Designing a nanobody against a carrier domain-containing protein

The target is a carrier domain-containing protein from Pseudomonadota, possibly a single domain of it: MSDNSMAVTENKIKEIVEVALDKELDEFSMSANFYEEYEMDSLGAVALLVEMQKGFKVKVPEAEMPKILTGNDLRELIVKLIRNKNDADGK

The starting nanobody, numbered sequentially like the target, is: EVQLVESGGGQVETGGSLRLSCQASGSTSSILFTAWFRQRPGKEREFVATIDSSDGRTTYGSSVKGRFTISRDNAKSTVYLQMNSLKPEDTAVYYCYARMRTSYSWGQGTQVTVSS

Modelled complex:
Amino acid sequence: MSDNSMAVTENKIKEIVEVALDKELDEFSMSANFYEEYEMDSLGAVALLVEMQKGFKVKVPEAEMPKILTGNDLRELIVKLIRNKNDADGK
Amino acid sequence: EVQLVESGGGQVETGGSLRLSCQASGSTSSILFTAWFRQRPGKEREFVATIDSSDGRTTYGSSVKGRFTISRDNAKSTVYLQMNSLKPEDTAVYYCYARMRTSYSWGQGTQVTVSS
């Protein structure tokens, strides 16, 4: 993993997911399916997009959101977006 | 397993209106929410509107809010997108999308062309 992956922590992902769901999760697993385990709905999915962009300072392509089912999916996308942003800036 | 078929696309002048339909078949009771996306020429698909199956709550993309309305007819397993005050920048292929707990489905799309 690159140095950017250290900023994409499980705790930060948990916080983002909890804000999107508007509830605290007693047990959070990076492999748990949000729609199956955490009862994510349409409002939560839209909020998740907003919170991901805010929390990591990236633009998230909206067509990628249907593919995000788990914290691991979320982390993979964010790491990719951060890397792409750095490459575009010449870093 | 859910299949989605869009219809209602076509050509319309700026300022005009169209209503798109998305008919779902298969395990339609498993749908958590239905959404419309669109893909403008040379662009990635972008979110347009969504409607929650359980309570009918709706959310809209900022570029269409106030002009487009998503609605449903549960008896027909159909979701609609009423598009008013159309602009040339609304020209796109419009795709229906359904979210289930472990899967999702896209329709094949319907073309909307808004002429100036």
């Amino acid at each position: 993993m690159s140095d950017n992956s250290m900023a994409v922590t499980e705790n930060k992902i948990k916080e983002i997911v909890e804000v999107a769901l508007d509830k605290e999760l007693d047990e959070f697993s990076m492999s748990a399916n949000f729609y199956e385990e955490y009862e994510m709905d349409s409002l939560g999915a839209v909020a998740l997009l907003v919170e991901m962009q805010k929390g990591f300072k990236v633009k998230v392509p909206e067509a990628e959101m249907p593919k995000i089912l788990t914290g691991n999916d979320l982390r993979e996308l964010i790491v990719k977006l951060i890397r792409n942003k750095n490459d575009a800036d010449g870093k | 397993e859910v299949q989605l078929v869009e219809s209602g696309g076509g050509q319309v002048e700026t300022g005009g209106s169209l209503r798109l339909s998305c008919q779902a078949s298969g395990s339609t009771s498993s749908i958590l929410f239905t959404a419309w996306f669109r893909q403008r020429p040379g662009k990635e698909r972008e979110f347009v509107a969504t409607i929650d199956s359980s309570d009918g709550r709706t959310t809209y993309g900022s570029s269409v809010k106030g002009r487009f309305t998503i609605s449903r007819d549960n008896a027909k397993s159909t979701v609609y997108l009423q598009m008013n005050s159309l602009k040339p920048e609304d020209t796109a292929v419009y795709y229906c999308y359904a979210r289930m707990r472990t899967s999702y489905s896209w329709g094949q799309g319907t073309q909307v062309t808004v002429s100036s």

All structures and binding changes here are computed, not measured.

What is the verdict on changing the nanobody's phenylalanine 33 to isoleucine and arginine 99 to methionine: help, hindrance or neither? Phe33 packs against the target's Tyr35, Asp41, Ser42 and Ala45, while Arg99 meets its Tyr35 and hydrogen-bonds to its Pro66 backbone. A predicted hindrance. The design cannot be placed reliably, and either substitution could be responsible.

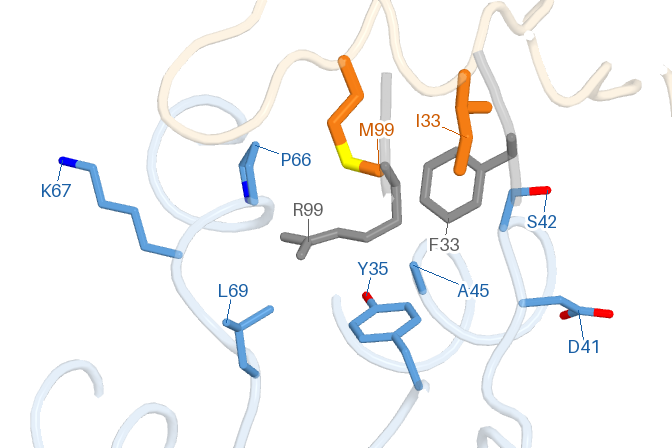
Phenylalanine 33 to isoleucine and arginine 99 to methionine near target Tyr35 and Pro66, with old side chains gray, new ones orange and target residues blue. The close-ups each come from a single predicted structure, whose polar contacts are dashed; the discussion ignores those that don't recur across predictions.

Is arginine 99 to glutamine alone, changing the same partner of target Tyr35 and Pro66, better, worse or equivalent? About equivalent, by prediction. Gln99 keeps the Tyr35 packing but loses the hydrogen bond, perhaps offset by the nanobody's Trp106 reaching target Ala63. The starting design remains the incumbent, the best so far.

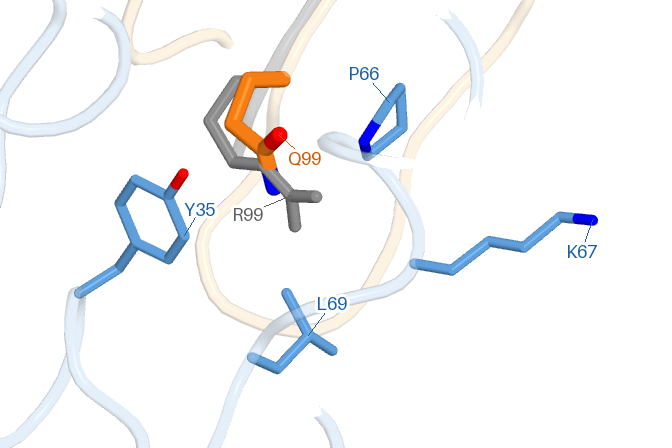
Arginine 99 to glutamine beside target Tyr35 and Pro66.

Is binding weaker or stronger with arginine 101 to valine? This CDR3 arginine packs on target Glu36 and hydrogen-bonds to the Tyr35 backbone, while its own backbone bonds to target Asn33. Predicted stronger, and this design becomes the incumbent. Valine retains the Asn33 and Glu36 contacts and gives up the Tyr35 bond. The contacts do not explain the gain, though a compact side chain may steady the loop.

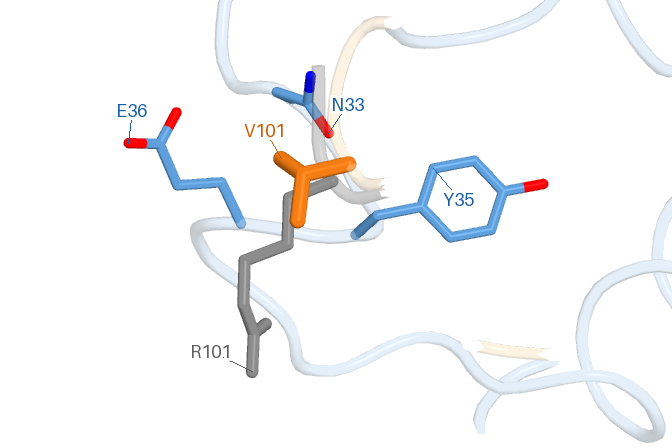
Arginine 101 to valine beside target Asn33, Tyr35 and Glu36.

With Val101 in place, does arginine 99 to glutamine help or hinder? Arg99 now packs on both target Tyr35 and Pro66, still bonding to the latter's backbone. It is predicted to hinder, leaving no dependable pose. The substitution was neutral earlier, so the arginine seems to matter more in this setting.

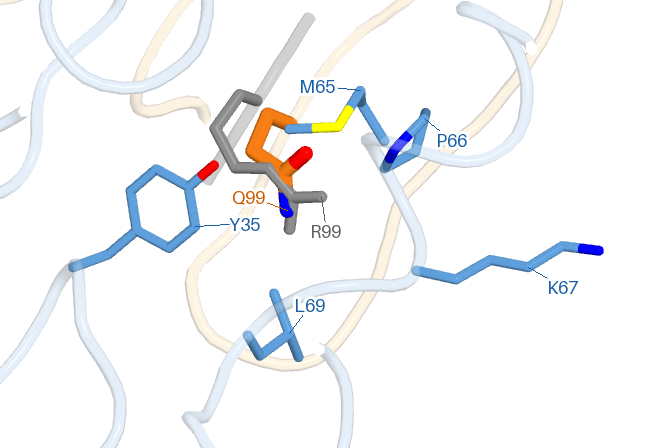
Arginine 99 to glutamine near target Tyr35, Met65 and Pro66.

How does phenylalanine 33 to leucine rate, replacing the CDR1 ring that lies against target Tyr35, Asp41, Ser42 and Ala45? A far worse binder in the model, with no settled position. Leucine is hydrophobic too, so the patch probably needs a broad, flat aromatic surface.

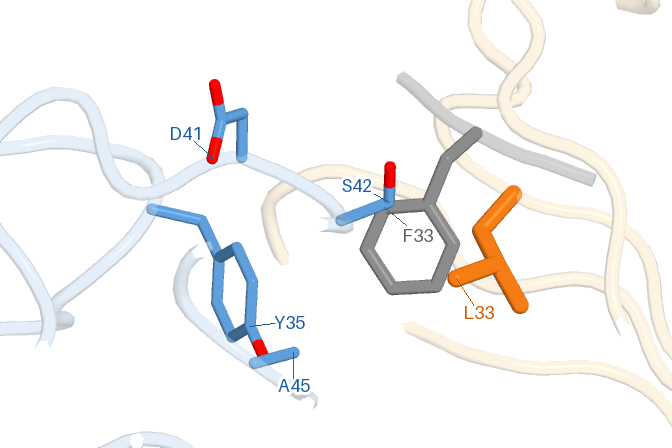
Phenylalanine 33 to leucine among target Tyr35, Asp41, Ser42 and Ala45.

Weaker or stronger with leucine 32 to tyrosine and isoleucine 51 to valine? Leu32 rests on target Tyr35, and Ile51 only grazes target Ser42. Much weaker, as computed, and the pose is uncertain. Extra bulk against Tyr35 is a plausible cause, but the two effects cannot be separated.

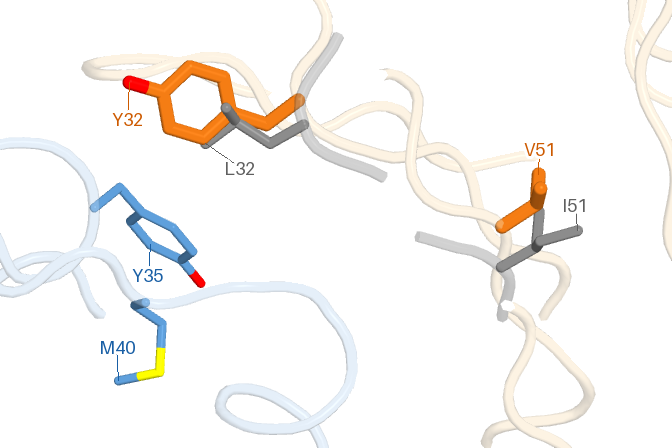
Leucine 32 to tyrosine and isoleucine 51 to valine, with target Tyr35 and Met40.

Do aspartate 52 to phenylalanine and tyrosine 104 to arginine help or hinder? Asp52, in CDR2, hydrogen-bonds to the side chain and backbone of target Ser42, close to the like-charged target Asp41. Tyr104 packs on target Pro66. A large predicted hindrance, without a trustworthy pose. Phenylalanine cannot make those bonds and arginine lacks a ring to lay against proline, so either may contribute.

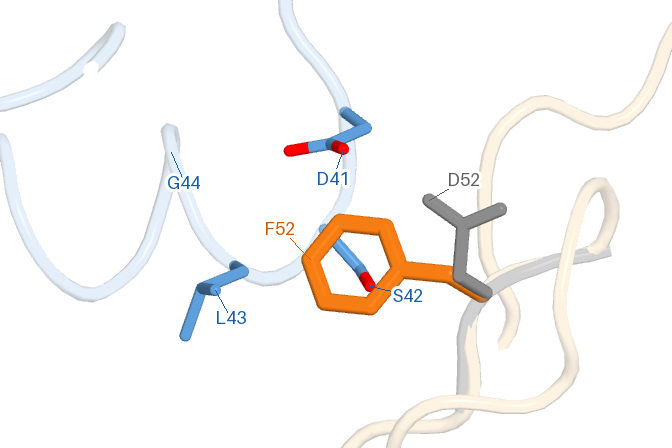
Aspartate 52 to phenylalanine, laid onto the earlier design's pose, near target Asp41 and Ser42.

Better, worse or equivalent with valine 101 to isoleucine and tyrosine 104 to arginine? Val101 contacts target Asn33 and Glu36, and Tyr104 covers target Pro66. Far worse by prediction, with no clear placement. Arg104 is shared with the previous design, which casts suspicion on it without isolating it.

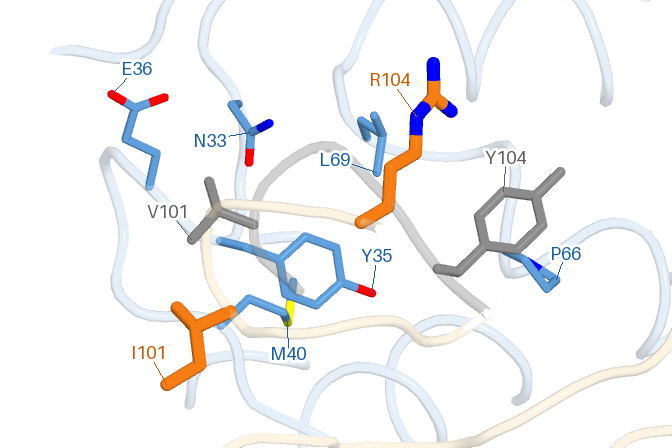
Valine 101 to isoleucine and tyrosine 104 to arginine, with target Asn33, Glu36 and Pro66.

Do aspartate 52 to glutamine and arginine 99 to glutamine weaken or strengthen binding? The old residues hydrogen-bond to target Ser42 and Pro66, respectively. They are expected to weaken it, and the pose is unresolved. Gln99 alone already sets this incumbent back, so little can be concluded about Gln52.

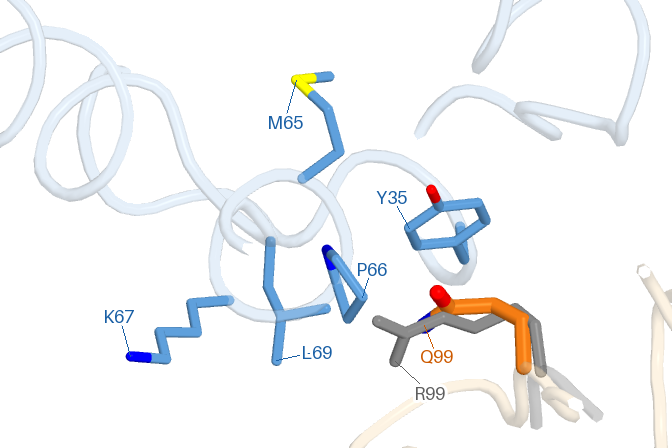
Arginine 99 to glutamine, with target Tyr35, Pro66 and Leu69.

What is the verdict on leucine 32 to tryptophan, at the CDR1 contact with target Tyr35? A large hindrance in the model, which finds no convincing arrangement. The double ring may be too big for the space.

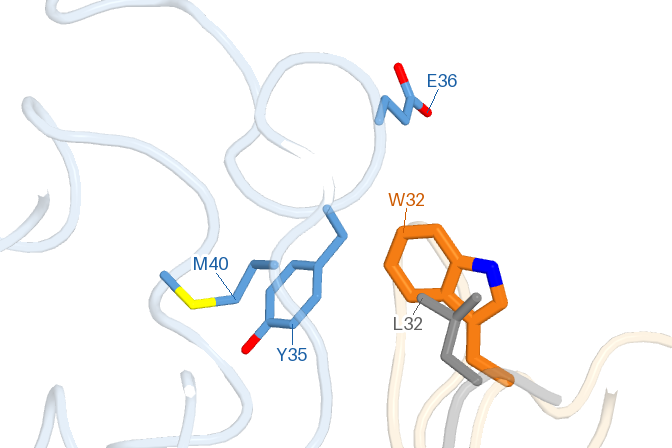
Leucine 32 to tryptophan near target Tyr35, Glu36 and Met40.

How does leucine 32 to methionine compare at that same contact with target Tyr35? A worse predicted binder, though less so than with tryptophan, and again not reliably placed. Methionine is similar in size but unbranched and flexible, suggesting that shape matters too.

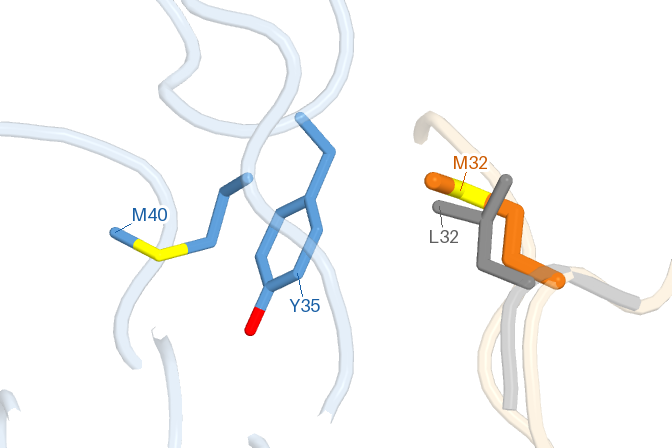
Leucine 32 to methionine near target Tyr35 and Met40.

Weaker or stronger with leucine 32 to phenylalanine, also facing target Tyr35? Computed to be much weaker, with no firm pose. Every aromatic tried here fares badly, so leucine's compact branch probably fits where a ring cannot.

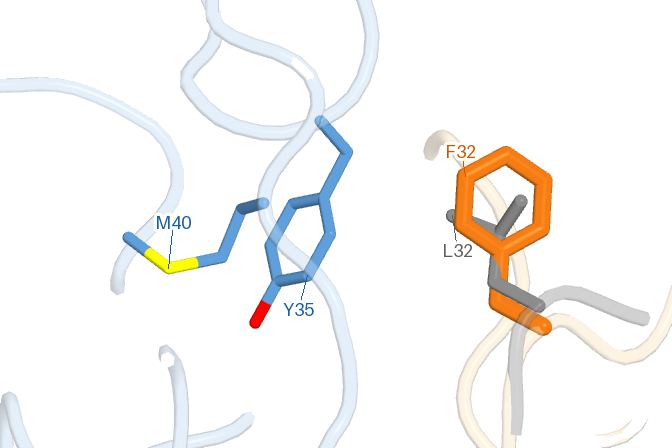
Leucine 32 to phenylalanine near target Tyr35 and Met40.

Are arginine 57 to lysine and tyrosine 97 to lysine a help or a hindrance? Arg57 forms a salt bridge with target Asp41 and packs on target Leu43, while Tyr97 lies against target Pro66. A large predicted hindrance, with the placement in doubt. Lys57 keeps the positive charge, whereas Lys97 puts a new one by a nonpolar ring and may cost more, but neither is tested alone.

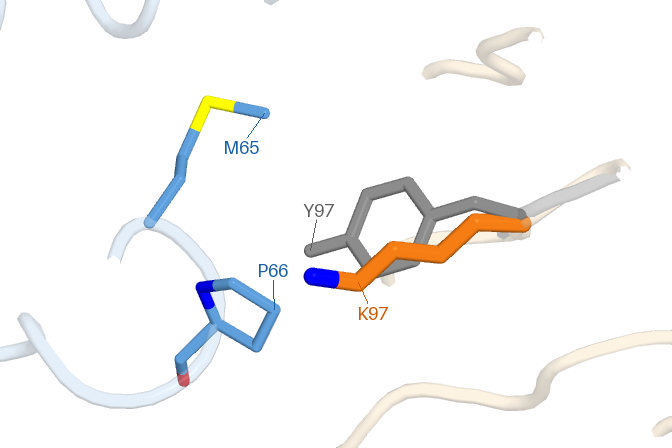
Tyrosine 97 to lysine, laid onto the earlier design's pose, beside target Met65 and Pro66.

How does aspartate 52 to arginine rate, reversing the charge that bonds to target Ser42 and sits near target Asp41? About equivalent in the model, so the incumbent stays. Arg52 packs on Asp41 and forms a salt bridge with it, but the Ser42 bonds disappear. The nanobody's Arg57 also loses its own bridge, and Phe33 leaves target Ala45. Gains and losses seem to cancel.

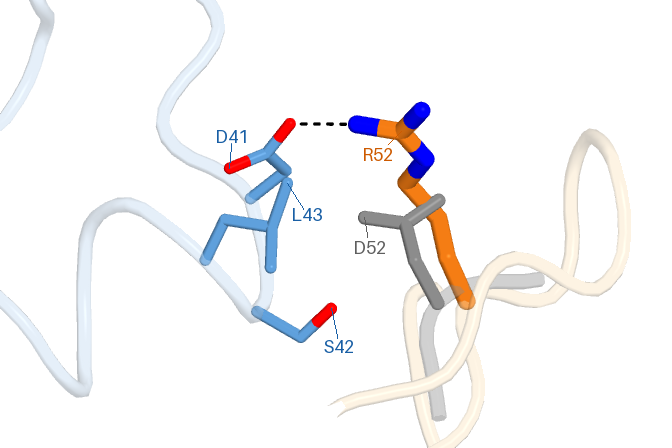
Aspartate 52 to arginine beside target Asp41, Ser42 and Leu43.

Weaker or stronger with phenylalanine 33 to tryptophan and aspartate 52 to glutamate? Phe33 spans target Tyr35, Asp41, Ser42 and Ala45, and Asp52 bonds to Ser42. Predicted far stronger, and both substitutions enter the incumbent. Trp33 trades Ala45 for target Met65, while Glu52 preserves the Ser42 bonds, still near Asp41. The nanobody's Phe37 shifts from target Glu62 to Pro66, its Tyr104 leaves Pro66, its Thr59 reaches target Leu43, and its Glu46 nears the like-charged Glu62. A wider ring and a longer acid may seat the binder better, though the credit cannot be divided.

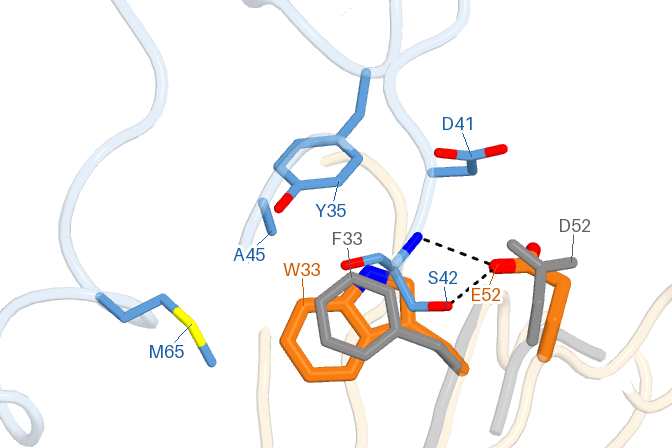
Phenylalanine 33 to tryptophan and aspartate 52 to glutamate, with target Tyr35, Asp41, Ser42 and Met65.

Does tyrosine 97 to asparagine help or hinder? This CDR3 tyrosine now packs on target Pro66 and hydrogen-bonds to its backbone. A predicted help, and the design becomes the incumbent. Asn97 keeps the packing without the bond. The nanobody's Trp33 and Arg99 gain contact with Pro66 and its Arg45 with target Ala63, while Phe37 and Thr59 lose their recent contacts. A smaller, neutral residue may let its neighbors close around the proline.

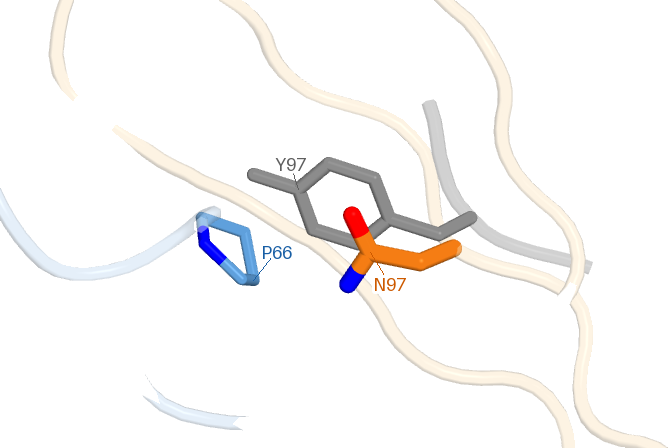
Tyrosine 97 to asparagine beside target Pro66.

Better, worse or equivalent with arginine 57 to histidine, replacing the salt-bridge partner of target Asp41? About equivalent by prediction, so Arg57 stays. His57 merely brushes target Ser42 and Leu43, suggesting that the bridge adds little here.

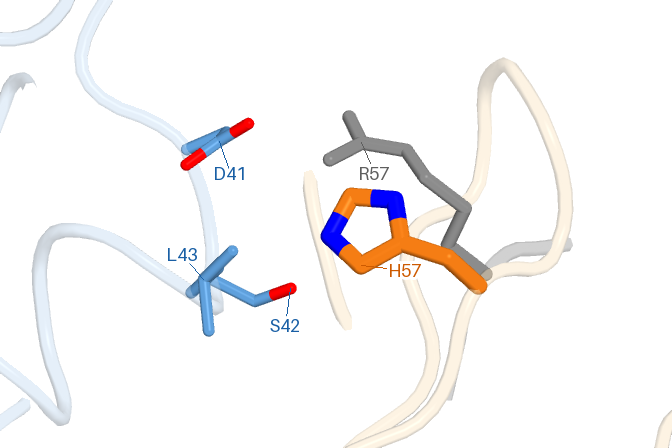
Arginine 57 to histidine near target Asp41, Ser42 and Leu43.

The best design overall carries Trp33, Glu52, Asn97 and Val101. It has a confidently modelled interface and is predicted to bind far better than the start: EVQLVESGGGQVETGGSLRLSCQASGSTSSILWTAWFRQRPGKEREFVATIESSDGRTTYGSSVKGRFTISRDNAKSTVYLQMNSLKPEDTAVYYCNARMVTSYSWGQGTQVTVSS

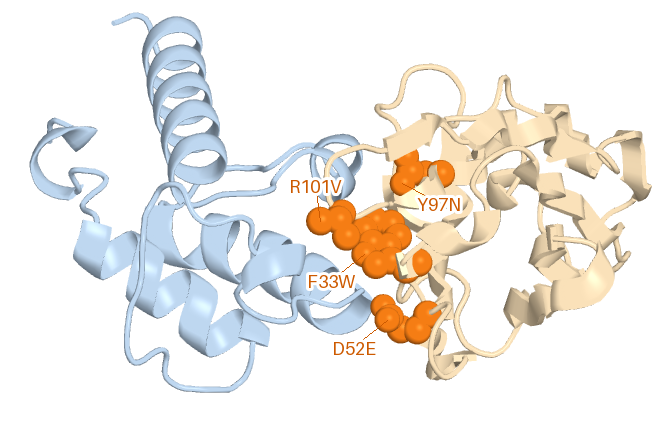
The final complex, target pale blue and binder pale orange, with side chains that differ from the start as orange spheres.

What does this target want from a binder? The predictions favor close packing around its helical Tyr35, Met65 and Pro66. On the nanobody, that means leucine at 32, a large aromatic at 33, and arginine at 99 to span Tyr35 and Pro66 and bond to the proline's backbone. Compact residues do well nearby, with asparagine at 97 and valine at 101. Glutamate at 52, favored in combination with Trp33, hydrogen-bonds to target Ser42. Framework Phe37, Phe47 and Trp106 cover the target's Glu62 to Met65 stretch, though their importance is untested.

The predictions argue against aromatics or methionine at 32, leucine at 33, and glutamine at 99 once Val101 is present. Lysine at 97 and arginine at 104 are suspect, but appear only in paired substitutions. Salt bridges to target Asp41 seem to offer little, since neither moving nor removing one changes the predicted binding much.